The target is a DinB superfamily protein from Pirellulaceae. Its site combines a hydrophobic helical stretch with neighbouring loops and a few charged side chains, and the binder is a 75-residue minibinder with three helices. All structures and binding outcomes here are computed predictions, with none measured in an experiment.

Target sequence: MAEKTKRRDLKFQTVDDVIAEAQRLLDSGYQSNGNWNLGQTCFHLIEWIRYPMDGFPKPPWFVRTIFGAMKMFGMIEKMKQGILNDGFKPGTPTAPDTVAQPDALSDAEGVQQLAAIIERMKNHTAELYPSPLFGVMDNETWHTVTLRHCEHHLGFLEPKTHEQVG

Starting binder: MKSNLSKKERKRERIAIIEAAVVVALNKYIDALISEDGDPEEAHREMLEFLSEVAESEEEEEIAKQSINWFLRYF

The predicted pose of the binder on its target:
Amino acid sequence: MAEKTKRRDLKFQTVDDVIAEAQRLLDSGYQSNGNWNLGQTCFHLIEWIRYPMDGFPKPPWFVRTIFGAMKMFGMIEKMKQGILNDGFKPGTPTAPDTVAQPDALSDAEGVQQLAAIIERMKNHTAELYPSPLFGVMDNETWHTVTLRHCEHHLGFLEPKTHEQVG
Amino acid sequence: MKSNLSKKERKRERIAIIEAAVVVALNKYIDALISEDGDPEEAHREMLEFLSEVAESEEEEEIAKQSINWFLRYF
């Protein structure tokens, strides 16, 4: 019998739930069923959350041409609706250059910084920067895709009971 | 000389071919992301294999790779 994927089916209602789950993983310890420790996971989430507030890295001109064509053919909207409705599938790859080294950010530092960026997110009232892929998101869409993205990545971390050795 | 202009025109044509191939590959990948029985890991591997076959130079391979990596950055 083949072993099933180890991603939990997390359902967050607010971004505060993201902080609560990350803190639980830190407090109880965890087992990683994916490729990342908690610090790496937090780093990736922080960067993803930060870009709409602070601005996105600008892709090369040929990438912008490709994204423009994808938008024109309706591919981006199709993908966005899929994420909004069903979230991210397990096995969805991540860009290699967005993956931190395993020791670049400790688990505790990661959770602290994730909590801080989420507080910035909750208090953000300025207009969001346009995503090179998704364009300008309204606040509701931004919060929803953030929840789906956090559910996906945190779902690969399994909390331990207090009787387990970490 | 006409052949020099043809070289620049051929290079622009190749870049356009790679861009079109990436759009086609990403559309197929997106279909795998949103379908009930799609496999994102396999679709990603197939996308890279396809683009490696279409590319005719290191520059073209790098264009394809960067385009995929920039697309994935928002995940």
């Amino acid at each position: 019998m083949a072993e099933k994927t180890k991603r939990r089916d997390l359902k967050f209602q607010t971004v505060d739930d993201v902080i609560a789950e990350a803190q639980r993983l830190l407090d109880s310890g965890y087992q990683s069923n994916g490729n990342w420790n908690l610090g790496q996971t937090c780093f990736h989430l922080i960067e993803w959350i930060r870009y709409p507030m602070d601005g996105f890295p600008k892709p090369p001109w040929f990438v912008r041409t490709i994204f423009g064509a994808m938008k024109m053919f309706g591919m981006i909207e199709k993908m966005k609706q899929g994420i909004l409705n069903d979230g991210f599938k397990p096995g969805t790859p991540t860009a290699p250059d967005t993956v931190a080294q395993p020791d670049a950010l400790s688990d505790a530092e990661g959770v602290q910084q994730l909590a801080a960026i989420i507080e910035r997110m909750k208090n953000h009232t300025a207009e969001l920067y346009p995503s090179p892929l998704f364009g300008v998101m309204d606040n509701e869409t931004w919060h929803t895709v953030t929840l789906r993205h956090c559910e996906h990545h945190l779902g690969f971390l399994e909390p331990k009971t207090h009787e387990q050795v970490g | 000389m006409k052949s020099n202009l043809s070289k620049k025109e051929r290079k622009r044509e190749r870049i356009a071919i790679i861009e079109a191939a990436v759009v086609v590959a990403l559309n197929k990948y997106i279909d795998a992301l949103i379908s009930e029985d799609g496999d994102p890991e396999e679709a990603h591997r197939e996308m890279l294999e396809f683009l490696s076959e279409v590319a005719e130079s290191e520059e073209e391979e790098e264009i394809a790779k960067q385009s995929i990596n920039w697309f994935l950055r928002y995940f």

Each mutant is built on the baseline, the best design so far, and compared with it. All changes are in the binder.

Q: What does Ile34Val do in helix 1?

A: The modelled interaction stays about the same, so the starting design remains the baseline. Valine rests against target Lys78 as isoleucine does, which suggests that the extra carbon adds little.

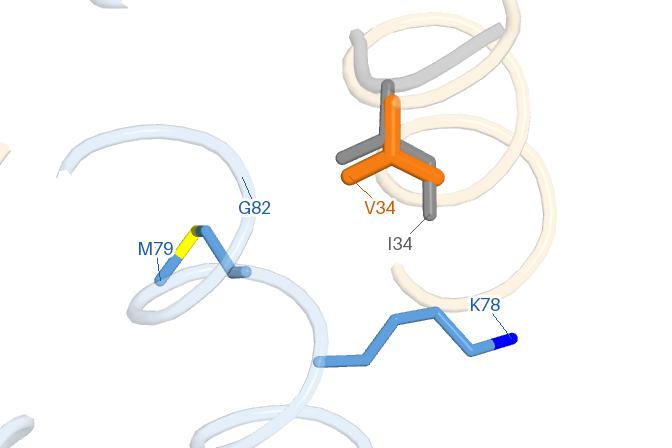
Ile34Val with target Lys78, Met79 and Gly82, showing the old side chain in gray, the new one in orange and target residues in blue. Only one of the repeated predictions is pictured each time, with dashes for its possible hydrogen bonds; only those that persist from model to model count as bonds in the text.

Q: How does Asp31His + Asn69Met, in helices 1 and 3, fare?

A: The predicted effect is neutral, and neither change is kept. Histidine gives up the aspartate's salt bridge to target Lys78 and only grazes target Met75. Methionine, like asparagine, brushes target Ala95 and Pro96, adding a faint contact with Asp97. The salt bridge appears dispensable, unless the methionine offsets its loss.

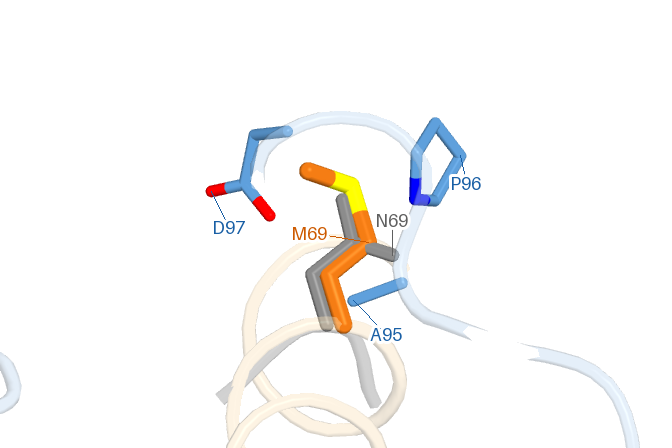
Asn69Met beside target Ala95, Pro96 and Asp97.

Q: What happens when Ala32Asp adds a negative charge to helix 1?

A: Predicted binding hardly moves, and the baseline stands. Either residue only skims target Lys89, and the aspartate forms no salt bridge with it. Elsewhere, binder Val23 picks up target Ala69, while binder Glu19 slips off target Thr65.

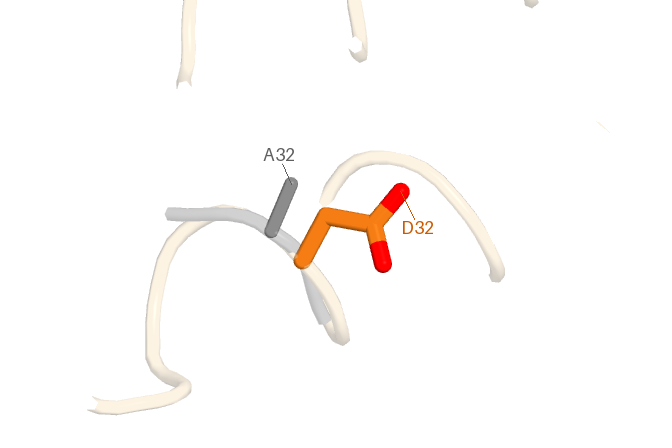
Ala32Asp, with no target residue near enough to be drawn.

Q: What about Lys11Arg + Asn69Arg, in helices 1 and 3?

A: The modelled interaction holds level, so the pair is dropped. Position 11 has no lasting contact with the target in either form. Arg69 replaces asparagine's glancing contacts with a salt bridge to target Asp97, and binder Arg73 gains target Pro57. The new charge pair may add little because Arg73 already pairs with that aspartate in the baseline.

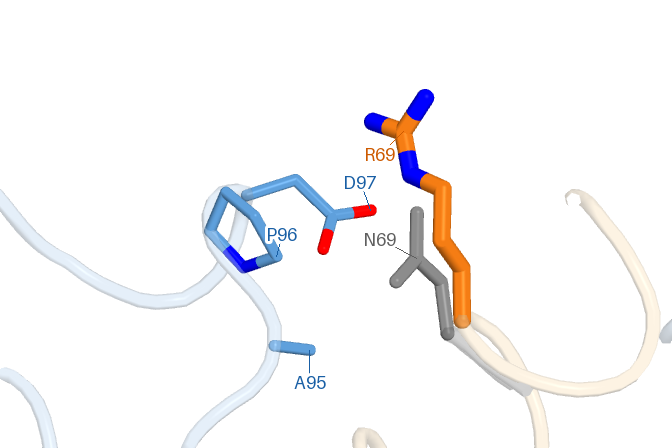
Asn69Arg with target Ala95, Pro96 and Asp97.

Q: What follows from Glu19Lys, a charge reversal in helix 1?

A: Its predicted effect is negligible, and glutamate stays. Glutamate lies against target Thr65 and Ile66, whereas lysine hydrogen-bonds to Thr65 and still leans on Ile66. The sign of the charge seems unimportant here.

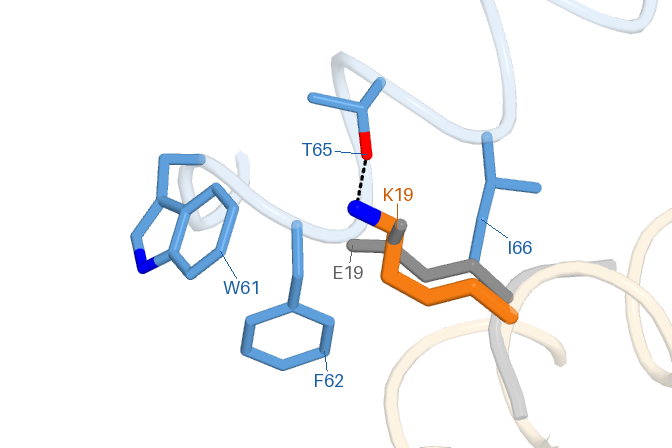
Glu19Lys facing target Trp61, Phe62, Thr65 and Ile66.

Q: How does Ile15Thr + Ser35Asn, in helix 1 and the following loop, compare?

A: This mutant is predicted to bind about as well as the baseline and does not replace it. Threonine loses a faint contact with target Trp61, and binder Glu19 leaves target Thr65. Asparagine retains serine's backbone hydrogen bond with target Lys89, which plausibly depends little on the side chain.

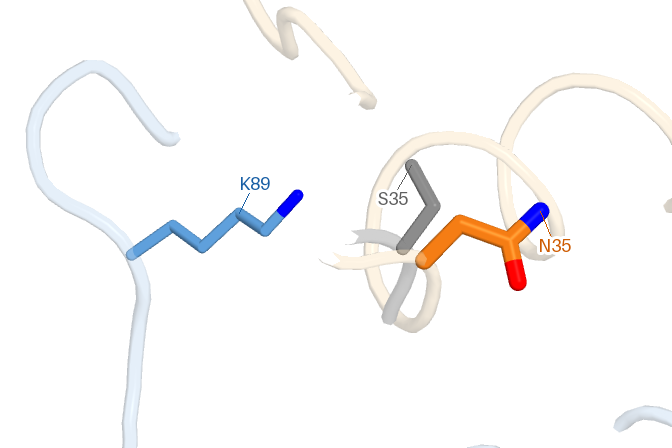
Ser35Asn next to target Lys89.

Q: What does Phe71Leu do in helix 3?

A: It leaves the modelled interaction much as it is, and phenylalanine stays. The ring meets target Phe67, Met70, Met79 and Leu133, while the smaller leucine keeps only Phe67 and Leu133. Binder Glu19 and Tyr74 also lose target Thr65 and Phe67, respectively. Other gains may compensate: binder Leu33 reaches target Thr92, and binder Phe75 adds a backbone hydrogen bond with target His153.

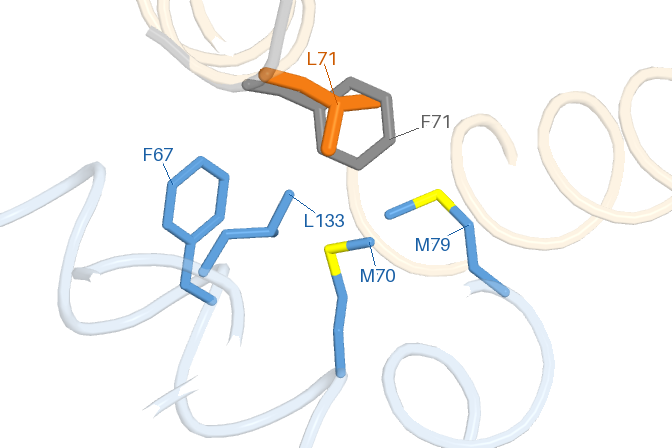
Phe71Leu among target Phe67, Met70, Met79 and Leu133.

Q: What comes of Val23Arg + Ile30Val, both in helix 1?

A: The modelled interaction gets weaker, and the mutant is discarded. Val23 sits against target Ile66 and Met70, but arginine trades these for Ala69. Position 30 keeps target Met75 and Met79. The salt bridge from binder Asp31 to target Lys78 disappears, as do the contacts of binder Glu19 with target Thr65 and binder Phe71 with target Met70. A charge on a hydrophobic patch is a likely cause, though neither change is tested alone.

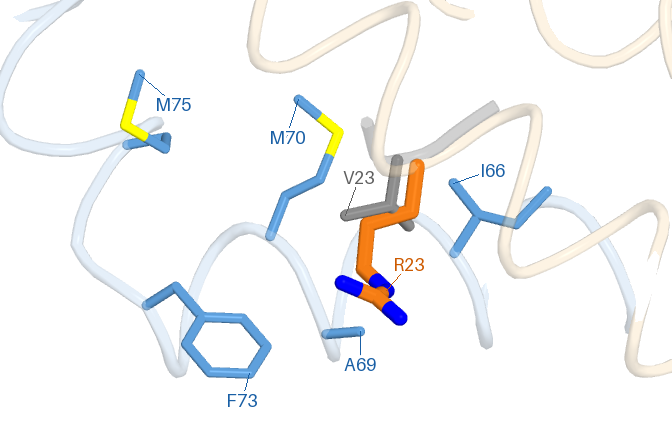
Val23Arg with target Ile66, Ala69, Met70, Phe73 and Met75.

Q: How does Glu19Met fare in helix 1?

A: The modelled interaction gets stronger, and this mutant becomes the baseline. Methionine keeps target Thr65 and Ile66 and extends to Trp61 and Phe62. The gain comes even though binder Val23 loses target Met70, and binder Tyr29 and Leu72 ease away from target Pro93. A long, uncharged side chain probably suits this aromatic patch better than either glutamate or lysine does.

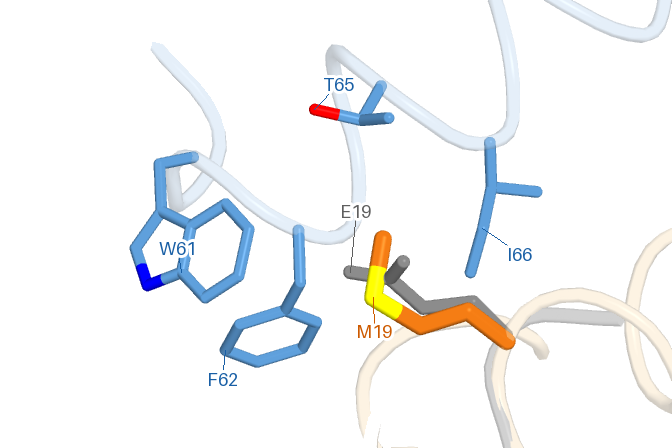
Glu19Met facing target Trp61, Phe62, Thr65 and Ile66.

Q: What does Asn69Arg do by itself in helix 3?

A: The predicted effect is neutral, so asparagine remains. Where asparagine grazes target Ala95 and Pro96, arginine lies against target Asp97, this time without a salt bridge. Reaching that aspartate again seems to bring little.

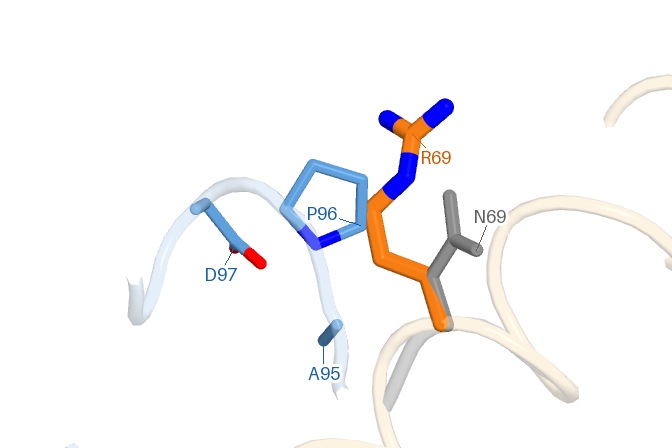
Asn69Arg near target Ala95, Pro96 and Asp97.

Q: What about Val23Ile + Tyr29Phe, both in helix 1?

A: The predicted effect is positive, and both changes join Met19 in the baseline. Isoleucine extends valine's contact with target Ile66 to Met70 and Met75. Phenylalanine settles on target Pro93, whereas tyrosine only brushes it and Thr92.

Nearby, binder Asn27 gains a hydrogen bond to target Lys78, binder Ile30 meets the same lysine, and binder Leu33 reaches target Thr92, although binder Phe71 loses target Met70. A closer hydrophobic fit is a reasonable explanation, but the credit cannot be divided between the changes.

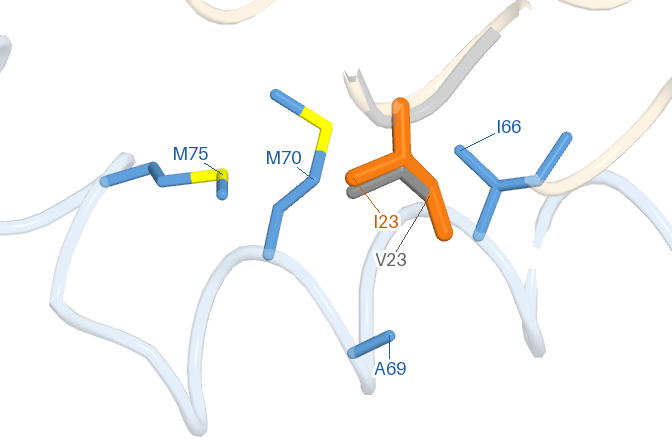
Val23Ile with target Ile66, Ala69, Met70 and Met75.

Q: What happens with Met19Ala + Asp31Pro in helix 1?

A: This pair has a negative predicted effect and is not kept. Alanine retains target Ile66 but loses Trp61, Phe62 and Thr65. Proline gives up the salt bridge to target Lys78 and finds no stable contact instead. Binder Asn27 loses its hydrogen bond to that lysine, and binder Ile23 shifts from target Met70 and Met75 to Phe73.

New contacts from binder Ile34 to target Gly82 and binder Gly38 to target Lys89 do not make up the difference. Both the lost hydrophobic coverage and proline's tendency to disrupt helices could contribute.

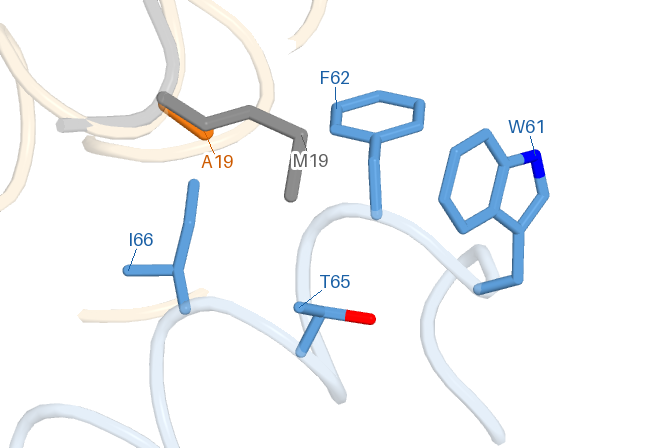
Met19Ala opposite target Trp61, Phe62, Thr65 and Ile66.

Q: How does Phe71Tyr + Phe75Tyr, in helix 3 and at the chain's end, compare?

A: The modelled interaction is about equal, and both phenylalanines stay. Tyr71 adds target Met70 to Phe67, Met79 and Leu133. Tyr75 adds target Ile83 to Met79, Phe88 and Thr92, but loses the backbone hydrogen bonds with target His44, Thr94, His149 and His153. Among other shifts, binder Arg73 gains a hydrogen bond to target Tyr51, and binder Leu72 loses one to target Ala95. The gains and losses may simply cancel.

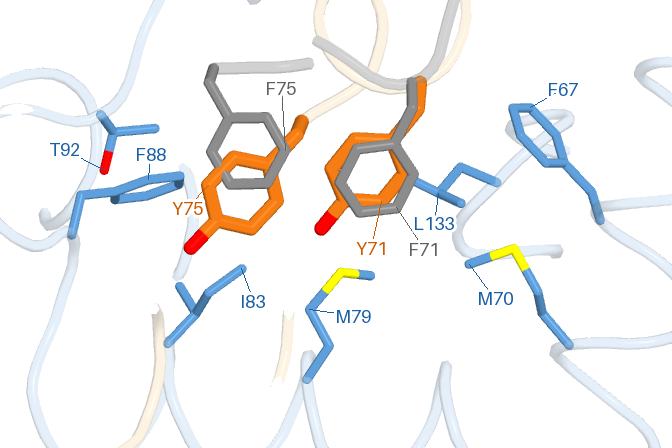
Phe71Tyr + Phe75Tyr amid target Phe67, Met70, Met79, Ile83, Phe88, Thr92 and Leu133.

Q: What does Glu41Leu do in helix 2?

A: Little changes in predicted binding, and the baseline holds. Glutamate rests on target Gly91, which leucine only skims, so this contact probably carries little weight.

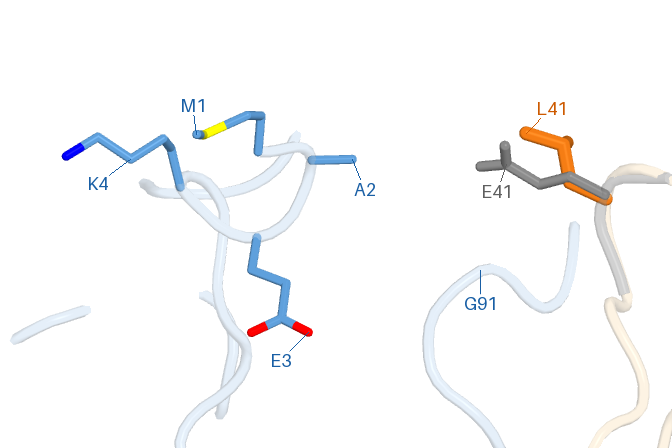
Glu41Leu with target Met1, Ala2, Glu3, Lys4 and Gly91.

Q: What comes of Val22Leu + Pro40Trp, in helices 1 and 2?

A: The modelled interaction gets weaker, so neither change is adopted. Leucine touches target Ile66 just as valine does. Tryptophan keeps proline's contacts with target Gly91 and Thr92 but exchanges Lys89 for Pro93. Binder Leu33, Glu41 and His44 lose target Thr92, Gly91 and Pro93, respectively, while binder Ala32 gains a backbone hydrogen bond with target Lys89 and binder Tyr74 meets target Phe67. The bulky ring may crowd its neighbours off the target loop, though the leucine's part cannot be separated out.

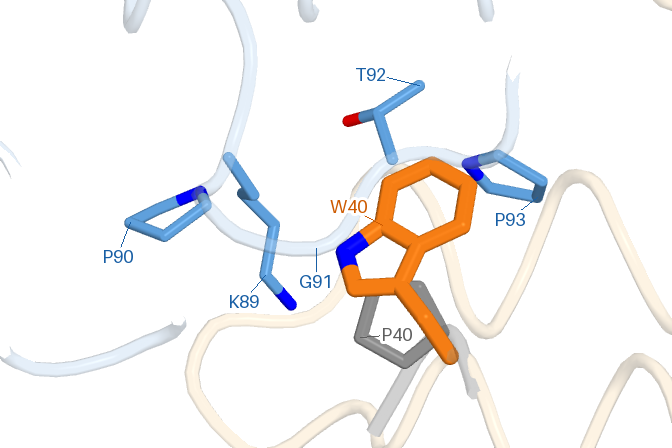
Pro40Trp beside target Lys89, Pro90, Gly91, Thr92 and Pro93.

Q: Which design is best overall?

A: It is Glu19Met + Val23Ile + Tyr29Phe, whose modelled interaction is far stronger than the starting binder's and whose interface is predicted with confidence.

Final binder: MKSNLSKKERKRERIAIIMAAVIVALNKFIDALISEDGDPEEAHREMLEFLSEVAESEEEEEIAKQSINWFLRYF

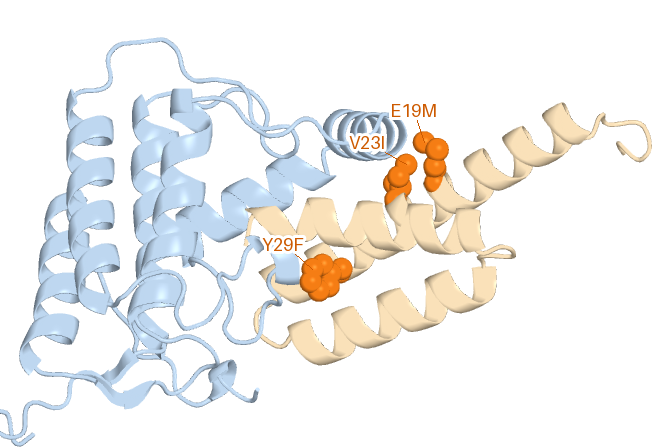
The final complex, with the target in pale blue, the binder in pale orange and the side chains that differ from the start as orange spheres.

Q: What does this target want from a binder?

A: The predictions favor a hydrophobic face on helix 1. The clearest case is a long, nonpolar side chain at position 19, where methionine covers target Trp61, Phe62, Thr65 and Ile66. Binder Ile23, against target Ile66, Met70 and Met75, is favored together with binder Phe29 on target Pro93.

The best model also rests on the binder's aromatic Trp70, Phe71, Tyr74 and Phe75, on compact Pro40, and on backbone hydrogen bonds with target Lys89. Position 71 tolerates leucine, and positions 71 and 75 together tolerate tyrosine.

Charge changes at binder positions 32, 41 and 69 bring no predicted benefit. Judging only from paired changes, the predictions argue against arginine at 23, alanine at 19, proline at 31 and tryptophan at 40.